Antibody side-chain replacements against 7,8-dihydroneopterin aldolase

The starting design was an antibody Fv set against 7,8-dihydroneopterin aldolase, an enzyme of folate biosynthesis.

Target: MTANDAIHVRGLRLWAHVGVLEQERRDGQWFSLDISLWTDLSSAAAADDLAGSMDYSLAIRSLQALAREIRCLTIEHFSDRVLDRLEQLYGAVPMRLTLSKCAAPVPGFDGVVAVERARHGAP

Starting design: VH: QVQLVQSGAEVKKTGSSVKVSCKASGYGSSVYYIHWVRQAPGQALEWMGHFRAHRNEAKYNDKFKGRVTLTVDRSMSTAYMELSSLRSEDTAMYYCKTWQVKGDYWGQGTMVTVSS VL: DIVMTQSPDSLAVSLGERATINCKSSQSLFNSDVGLEALTWYQQKPGQPPKLLIYWASSRASGVPDRFSGSGSGTDFTLTISSLQAEDVAVYYCQNGYSSPYTFGQGTKVEIK

Folding the sequences together gives this model.
């Protein structure tokens, strides 16, 4: 078994009322979330058994609920709440996320604003 | 894999303090979220508290009423539990532990014997 | 504080037979934020630290044999060993994971009959 095994959730779209501008908090906007959780996958792979793996659907549903409820100024704070929820669900597993504003309201800017966060010794 | 190695056994007098260390090593090791649990001889497990390092936050079982202090030294990958005003009923095996969804990691335990 | 009560206190079971341990909490352990029951089961053999068996009421930890299963909801939970093996002789504890203090049950000693 290798310590580099991971489960990835890519492209989780979340509608949330988060941003420094009042319009962002009032109207909401789309965010995209990429998550990585490092865990030993060898038991699940050998046994073809969900019990030996991590149920990532819990993260998806719980984070969708979090996004509907959260109200805050910064994507840093939002990302911290995401990490807290993942820790609640899965414990102190190594984890990394990237949380992106899909359409930041900055005139003349058509790129992406994102934060990358890690906990528990993620690579 | 993660290992939690605790400091050695202690013999203490009533009224003194003890400080138990818990050093994490190995890939994915973390002192970011450490629980402390004790077990008196022949008795059930008892949760003492936890420390969440990224929040710099400790939470305690009120049963101990301010006698427990939990800290973490990230640079040394070490968590500490200090229990003050020791009583004979504090004689117990003290464990540190993390929790991860696929399994948890426990220290080997530190026996603390309190005599009058 | 949530009180966790296990039954029986001790249990003698023949090899290959089913062992059933019950755990009752003084209040619901259902965590509505995550939609799961915050109950954990541990196995402890003499001279060893506890070992995680089951988390979120029914999920087996890594390396735990299929003969171990957890079930229940609300305030009533069960750990089942479907076919007891010699190495399963231990004390089993349930733990409240819903709110601090994260209290344990008093333990159930399982022995070979």
């Amino acid at each position: 078994m290798t310590a580099n095994d991971a489960i990835h959730v890519r492209g989780l779209r979340l509608w949330a009322h988060v941003g420094v501008l009042e319009q962002e908090r009032r109207d909401g906007q789309w965010f995209s979330l990429d998550i990585s959780l490092w865990t030993d996958l060898s038991s699940a792979a050998a046994a073809d058994d969900l019990a030996g793996s991590m149920d990532y659907s819990l993260a998806i549903r719980s984070l969708q609920a979090l996004a509907r409820e959260i109200r805050c100024l910064t994507i840093e704070h939002f990302s911290d709440r995401v990490l807290d929820r993942l820790e609640q669900l899965y414990g102190a597993v190594p984890m990394r996320l990237t949380l992106s504003k899909c359409a930041a309201p900055v005139p003349g800017f058509d790129g992406v604003v994102a934060v990358e966060r890690a906990r528990h010794g993620a690579p | 894999q993660v290992q939690l190695v605790q400091s050695g056994a202690e013999v203490k007098k009533t009224g003194s303090s003890v400080k138990v260390s818990c050093k994490a090593s190995g890939y994915g090791s973390s002192v970011y979220y450490i629980h402390w649990v004790r077990q008196a001889p022949g008795q059930a497990l008892e949760w003492m508290g936890h420390f969440r390092a990224h929040r710099n936050e400790a939470k305690y079982n009120d049963k101990f009423k301010g006698r427990v202090t939990l800290t973490v030294d990230r640079s040394m990958s070490t968590a500490y539990m200090e229990l003050s005003s020791l009583r004979s009923e504090d004689t117990a095996m003290y464990y540190c532990k993390t929790w991860q969804v696929k399994g948890d990691y426990w220290g080997q335990g530190t026996m603390v014997t309190v005599s009058s | 504080d949530i009180v966790m009560t296990q039954s029986p206190d001790s249990l003698a079971v023949s090899l290959g037979e089913r062992a059933t341990i019950n755990c009752k909490s003084s209040q619901s352990l259902f965590n509505s934020d995550v939609g799961l029951e915050a109950l954990t089961w541990y196995q402890q053999k003499p001279g060893q630290p506890p070992k995680l068996l089951i988390y979120w009421a029914s999920s087996r930890a890594s390396g735990v044999p299929d003969r171990f299963s957890g079930s229940g909801s609300g305030t009533d939970f069960t750990l089942t060993i479907s076919s007891l093996q010699a190495e399963d002789v231990a004390v089993y504890y349930c733990q409240n994971g819903y709110s601090s203090p994260y209290t344990f049950g008093q333990g159930t000693k399982v022995e070979i009959k």

Every structure and binding verdict here came from computation rather than measurement. Numbering is sequential along each chain, and residues without a VH or VL label belong to the target.

CDR-H3 lay along L89 to V93, where a helix runs into a loop, with VH W99 and VH V101 making backbone hydrogen bonds. CDR-H2 faced D84, E87 and R119, while CDR-H1 reached A3 and H120. VL V34 and VL W56 met L89, and VL L36 met L58.

Mutant 1 was VH S30N + VH W99F. VH S30 had no steady contact, whereas VH W99 rested against L89, Y90 and G91. This variant was predicted to be a weaker binder than the running best, then the starting design. It could not be placed reliably, so its contacts were unknown, though the smaller ring may have covered that surface less well.

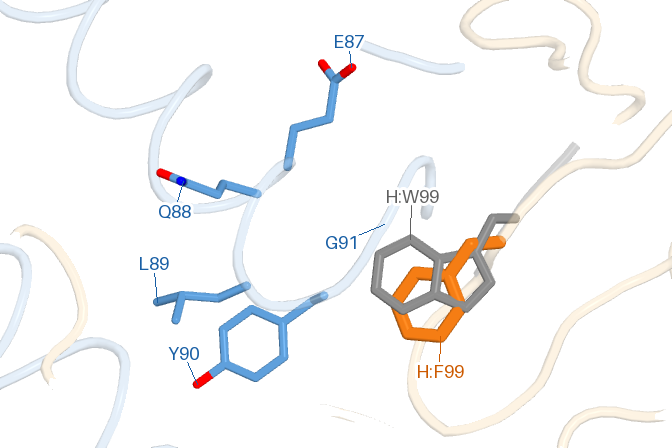
VH W99F beside target E87 to G91, with the old side chain gray, the new one orange and target residues blue. Here and below, any dashes link polar atoms that lie close in one sampled model; the text follows the consensus of the predictions, so the two can differ.

Mutant 2 was VL D33N + VL V34I, in CDR-L1. The aspartate grazed S62 and R85, and the valine leaned on L89. Predicted binding stayed level. Both conservative replacements kept those contacts, and losses elsewhere, including the salt bridge from VH R52 to D84, had no evident cost.

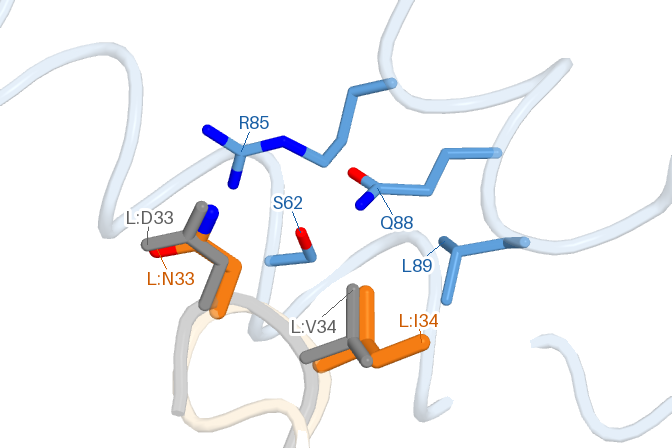
VL D33N + VL V34I with target S62, R85, Q88 and L89.

Mutant 3 was VH R55Q + VL L36E. The arginine paired with D84 but sat near the like charges of R81 and R119, and the leucine touched L58. According to the model, the pair likely had no effect on binding. Glutamine hydrogen-bonded to D84, while glutamate kept L58 and formed a salt bridge with R61. This and the relief of repulsion may have offset weaker pairing with D84.

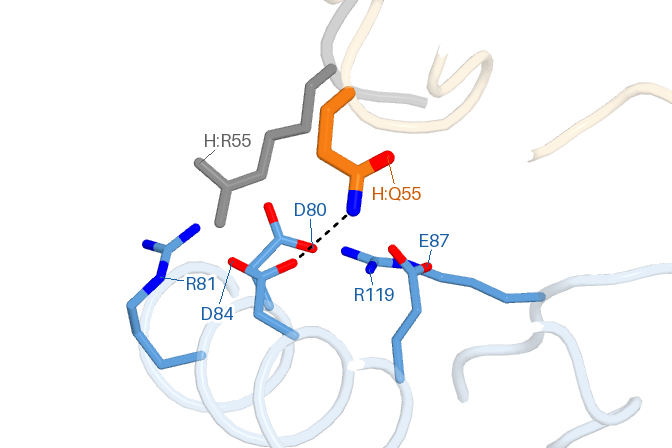
VH R55Q with target D80, R81, D84, E87 and R119.

Mutant 4 was VH V101Q + VL V34Q. These valines lay against Y90 and L89, respectively. Relative to the running best, the mutant was predicted to bind far worse. No dependable arrangement emerged. Polar amides plausibly suited this hydrophobic patch poorly, but either replacement could have been responsible.

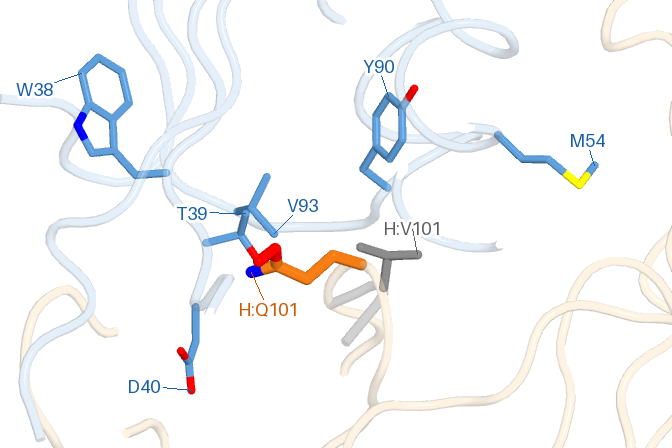
VH V101Q with target T39, M54, Y90 and V93.

Mutant 5 was VH V101Y alone, again replacing the valine against Y90. This variant was a stronger predicted binder and became the running best. Tyrosine retained both the packing and the backbone hydrogen bond with Y90. Elsewhere, VH Y32 gained G121 and CDR-L1 settled against R85 and Q88, while some contacts at A51 to S53 disappeared. The larger ring may have filled the space better and adjusted how the Fv sat.

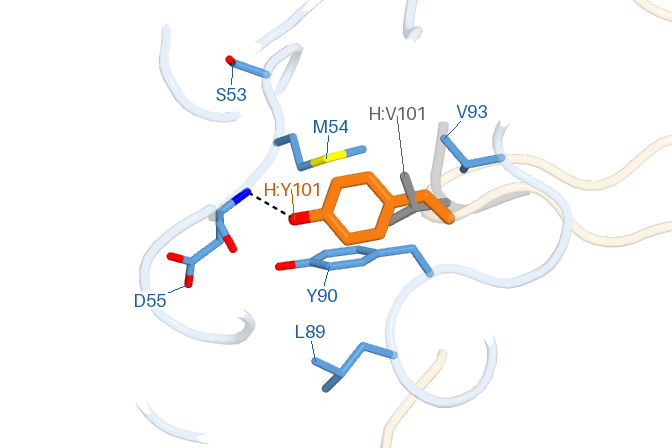
VH V101Y with target S53, M54, D55 and Y90.

Mutant 6 was VH R55K + VL S99E. The arginine now bridged D80 and D84, and the CDR-L3 serine had no steady partner. Computed binding held level. Lysine kept both salt bridges and avoided R81, while glutamate found no partner, suggesting that either basic residue could serve these acids.

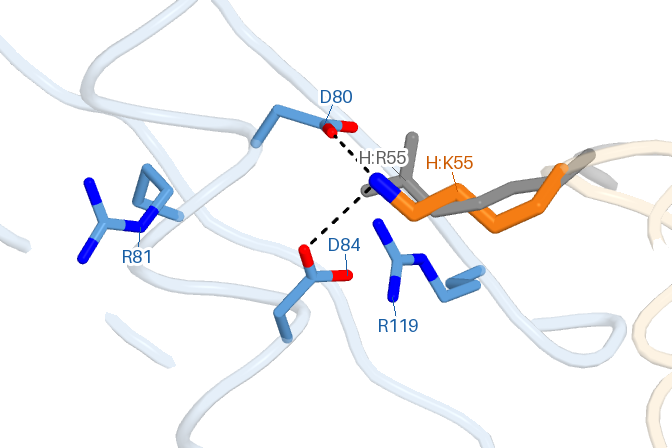
VH R55K with target D80, R81, D84 and R119.

Mutant 7 was VH Y33R + VL D33L. The tyrosine rested on E87, and the aspartate, near E69, held R85 through packing and a backbone hydrogen bond. The model indicated that the pair greatly diminished binding. Arginine formed a salt bridge with E87 and leucine still touched R85, but contacts with Q88, V93 and G121 were lost elsewhere. Crowding positive charge near VH R52, or removing the acid beside R85, might have outweighed the new bridge.

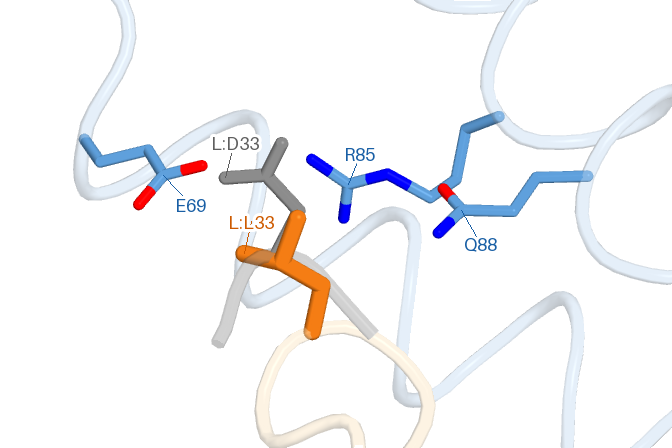
VL D33L with target E69, R85 and Q88.

Mutant 8 was VH Y33L alone, replacing the same ring against E87. It probably bound the same as the running best, by the model's estimate. Leucine preserved the contact, so an aromatic ring seemed unnecessary there.

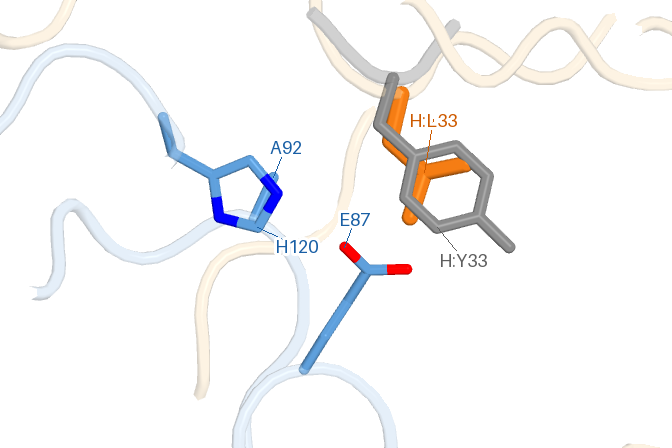
VH Y33L with target E87, A92 and H120.

Mutant 9 was VH G28P + VH Y32L, in CDR-H1. The glycine had no steady contact, and the tyrosine covered H120 and G121. This variant was no different from the running best in predicted binding. Proline stayed clear of the target, and leucine kept only H120. A new hydrogen bond from VH Y27 to the G121 backbone may have compensated.

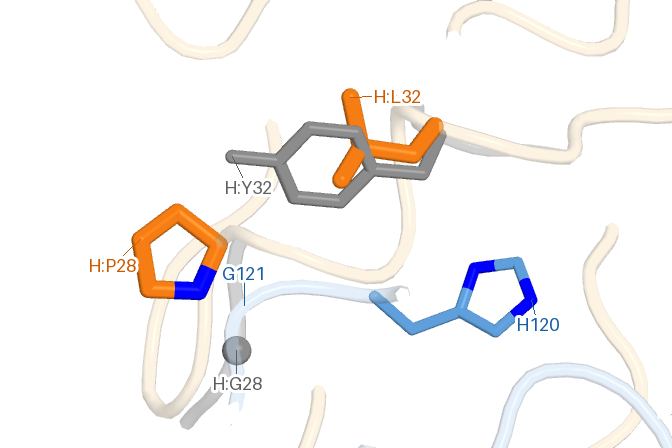
VH G28P + VH Y32L with target H120 and G121.

Mutant 10 was VH Y32D + VH R55K, replacing the tyrosine over H120 and G121 and the arginine paired with D80 and D84. Predicted binding rose, making this the running best. Aspartate touched H120 and hydrogen-bonded to its backbone, while lysine kept both salt bridges. VH S30 also reached H120, and hydrogen bonds formed from VH Y27 to the A3 backbone and from VH H54 to E87. Mutant 6 had carried the lysine without gain, which pointed toward the aspartate, although neither was tested alone.

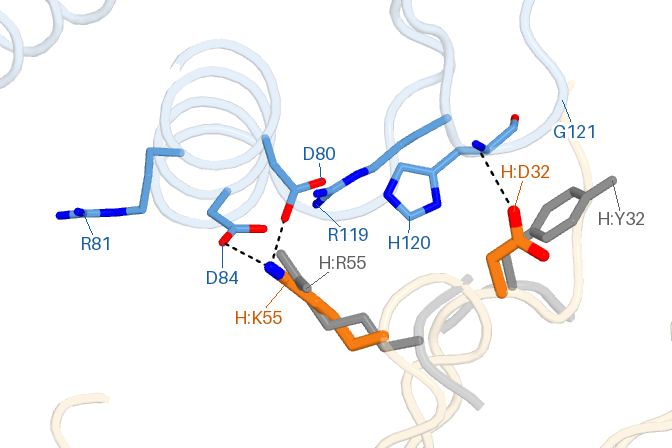
VH Y32D + VH R55K with target D80, D84, R119 and H120.

Mutant 11 was VH K102Y + VL L36K. The lysine hydrogen-bonded to the A51 backbone, and the leucine touched L58. In the model, the pair sharply diminished binding. Tyrosine lay against G52 without that bond, the new lysine still met L58, and VL W56 lost its packing against Q88 and L89. The missing bond, or a positive charge brought near R61, could have contributed.

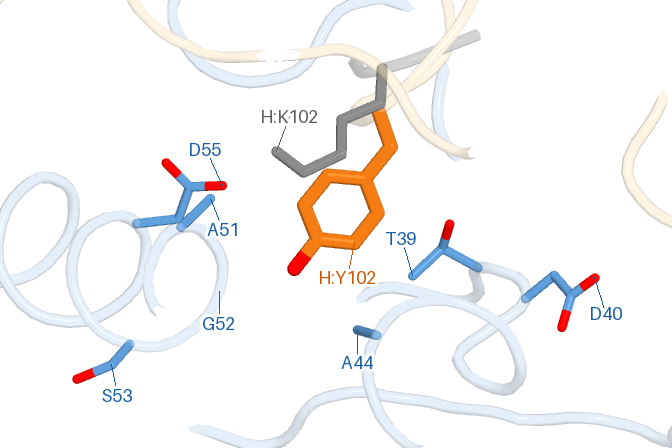
VH K102Y with target A51, G52, S53 and D55.

Mutant 12 was VH Y101R + VL D33L. In the running best, the tyrosine lay against M54 and Y90 and hydrogen-bonded to the backbones of S53, D55 and Y90, while the aspartate touched R85. Predicted binding was far worse. Arginine reached T39, D40 and D55 and kept the Y90 backbone bond, but gave up packing against M54 and Y90. Leucine kept only the backbone bond to R85. Lost ring packing was a plausible cause, but VL D33L, shared with mutant 7, was also suspect.

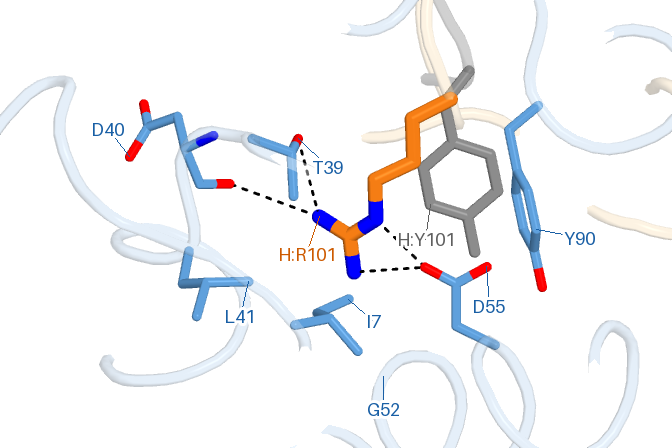
VH Y101R with target T39, D40, D55 and Y90.

Mutant 13 was VH K102R + VL L36I, again replacing the lysine bonded to A51 and the leucine against L58. This variant was a weaker predicted binder than the running best. Arginine only brushed A44, A51 and G52, isoleucine kept L58, and VL W56 lost its Q88 contact and its hydrogen bond to L89. As in mutant 11, the A51 bond vanished and VL W56 was disturbed, suggesting that preserving charge and hydrophobicity was not enough.

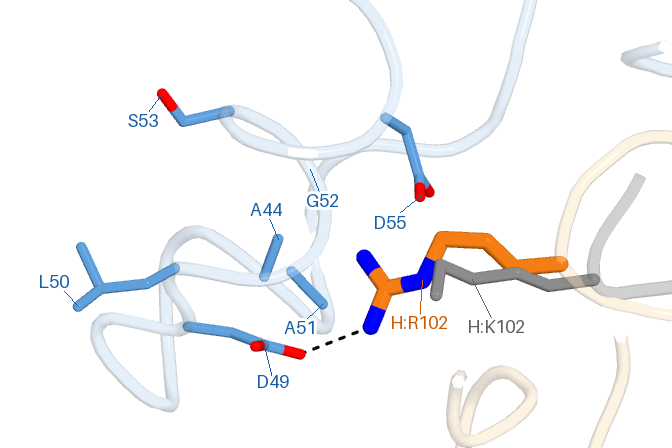
VH K102R with target A44, A51, G52 and S53.

Mutant 14 was VH G103H + VL N31D. The CDR-H3 glycine had no steady contact, and the CDR-L1 asparagine only skimmed Q88. Computed binding rose, and this became the running best. Aspartate hydrogen-bonded to Q88, while histidine lightly touched D40. A carboxylate is a good acceptor for glutamine's amide, which may explain the gain, though histidine's share remained unresolved.

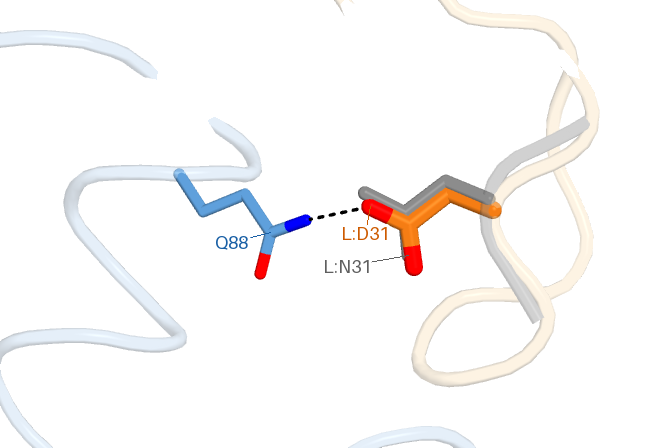
VL N31D with target Q88.

Mutant 15 was VH Y33P + VH Y101P, replacing the tyrosine on E87 and the one against M54 and Y90. The model suggested that the pair greatly diminished binding, and it gave no trustworthy placement. Proline lacks a backbone NH and restricts loop shape, so it may have disrupted the pairing with Y90 or distorted either loop.

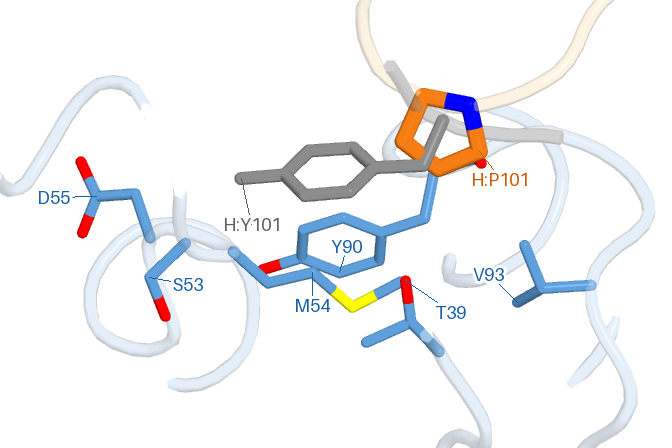
VH Y101P with target S53, M54, D55 and Y90.

The overall best was mutant 14, carrying VH Y32D + VH R55K + VH V101Y + VH G103H + VL N31D. It was predicted to bind far better than the start, with a confidently modelled interface.

Final design: VH: QVQLVQSGAEVKKTGSSVKVSCKASGYGSSVDYIHWVRQAPGQALEWMGHFRAHKNEAKYNDKFKGRVTLTVDRSMSTAYMELSSLRSEDTAMYYCKTWQYKHDYWGQGTMVTVSS VL: DIVMTQSPDSLAVSLGERATINCKSSQSLFDSDVGLEALTWYQQKPGQPPKLLIYWASSRASGVPDRFSGSGSGTDFTLTISSLQAEDVAVYYCQNGYSSPYTFGQGTKVEIK

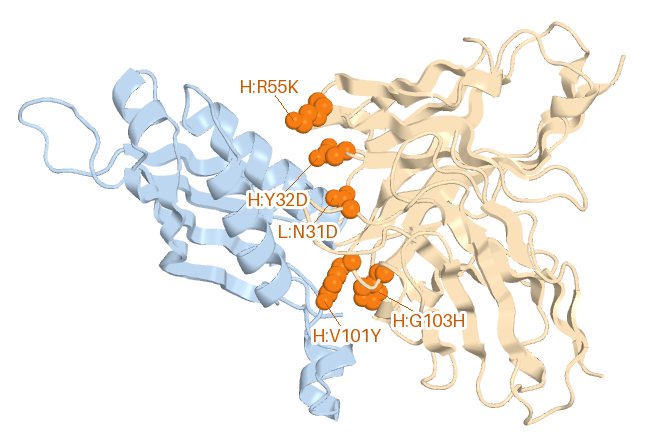
The final complex, with the target pale blue, the binder pale orange and side chains that differ from the start as orange spheres.

For this target, the predictions favored a hydrophobic center over L89 to A92, supplied by VH W99, VH Y101, VL V34 and VL W56, with CDR-H3 backbone hydrogen bonds intact. Tyrosine at VH 101 was the only gain traced to a single replacement. Around that center, they favored aspartate at VH 32 for H120 and at VL 31 for Q88, basic residues at VH 52 and VH 55 for the acidic helix face, and lysine at VH 102 for A51. VH 33 accepted tyrosine or leucine.

Replacements to avoid, all judged in pairs, included glutamine, arginine or proline at VH 101, arginine or proline at VH 33, leucine at VL 33, and larger residues at VH 102. A new salt bridge did not guarantee better predicted binding, especially when packing was lost.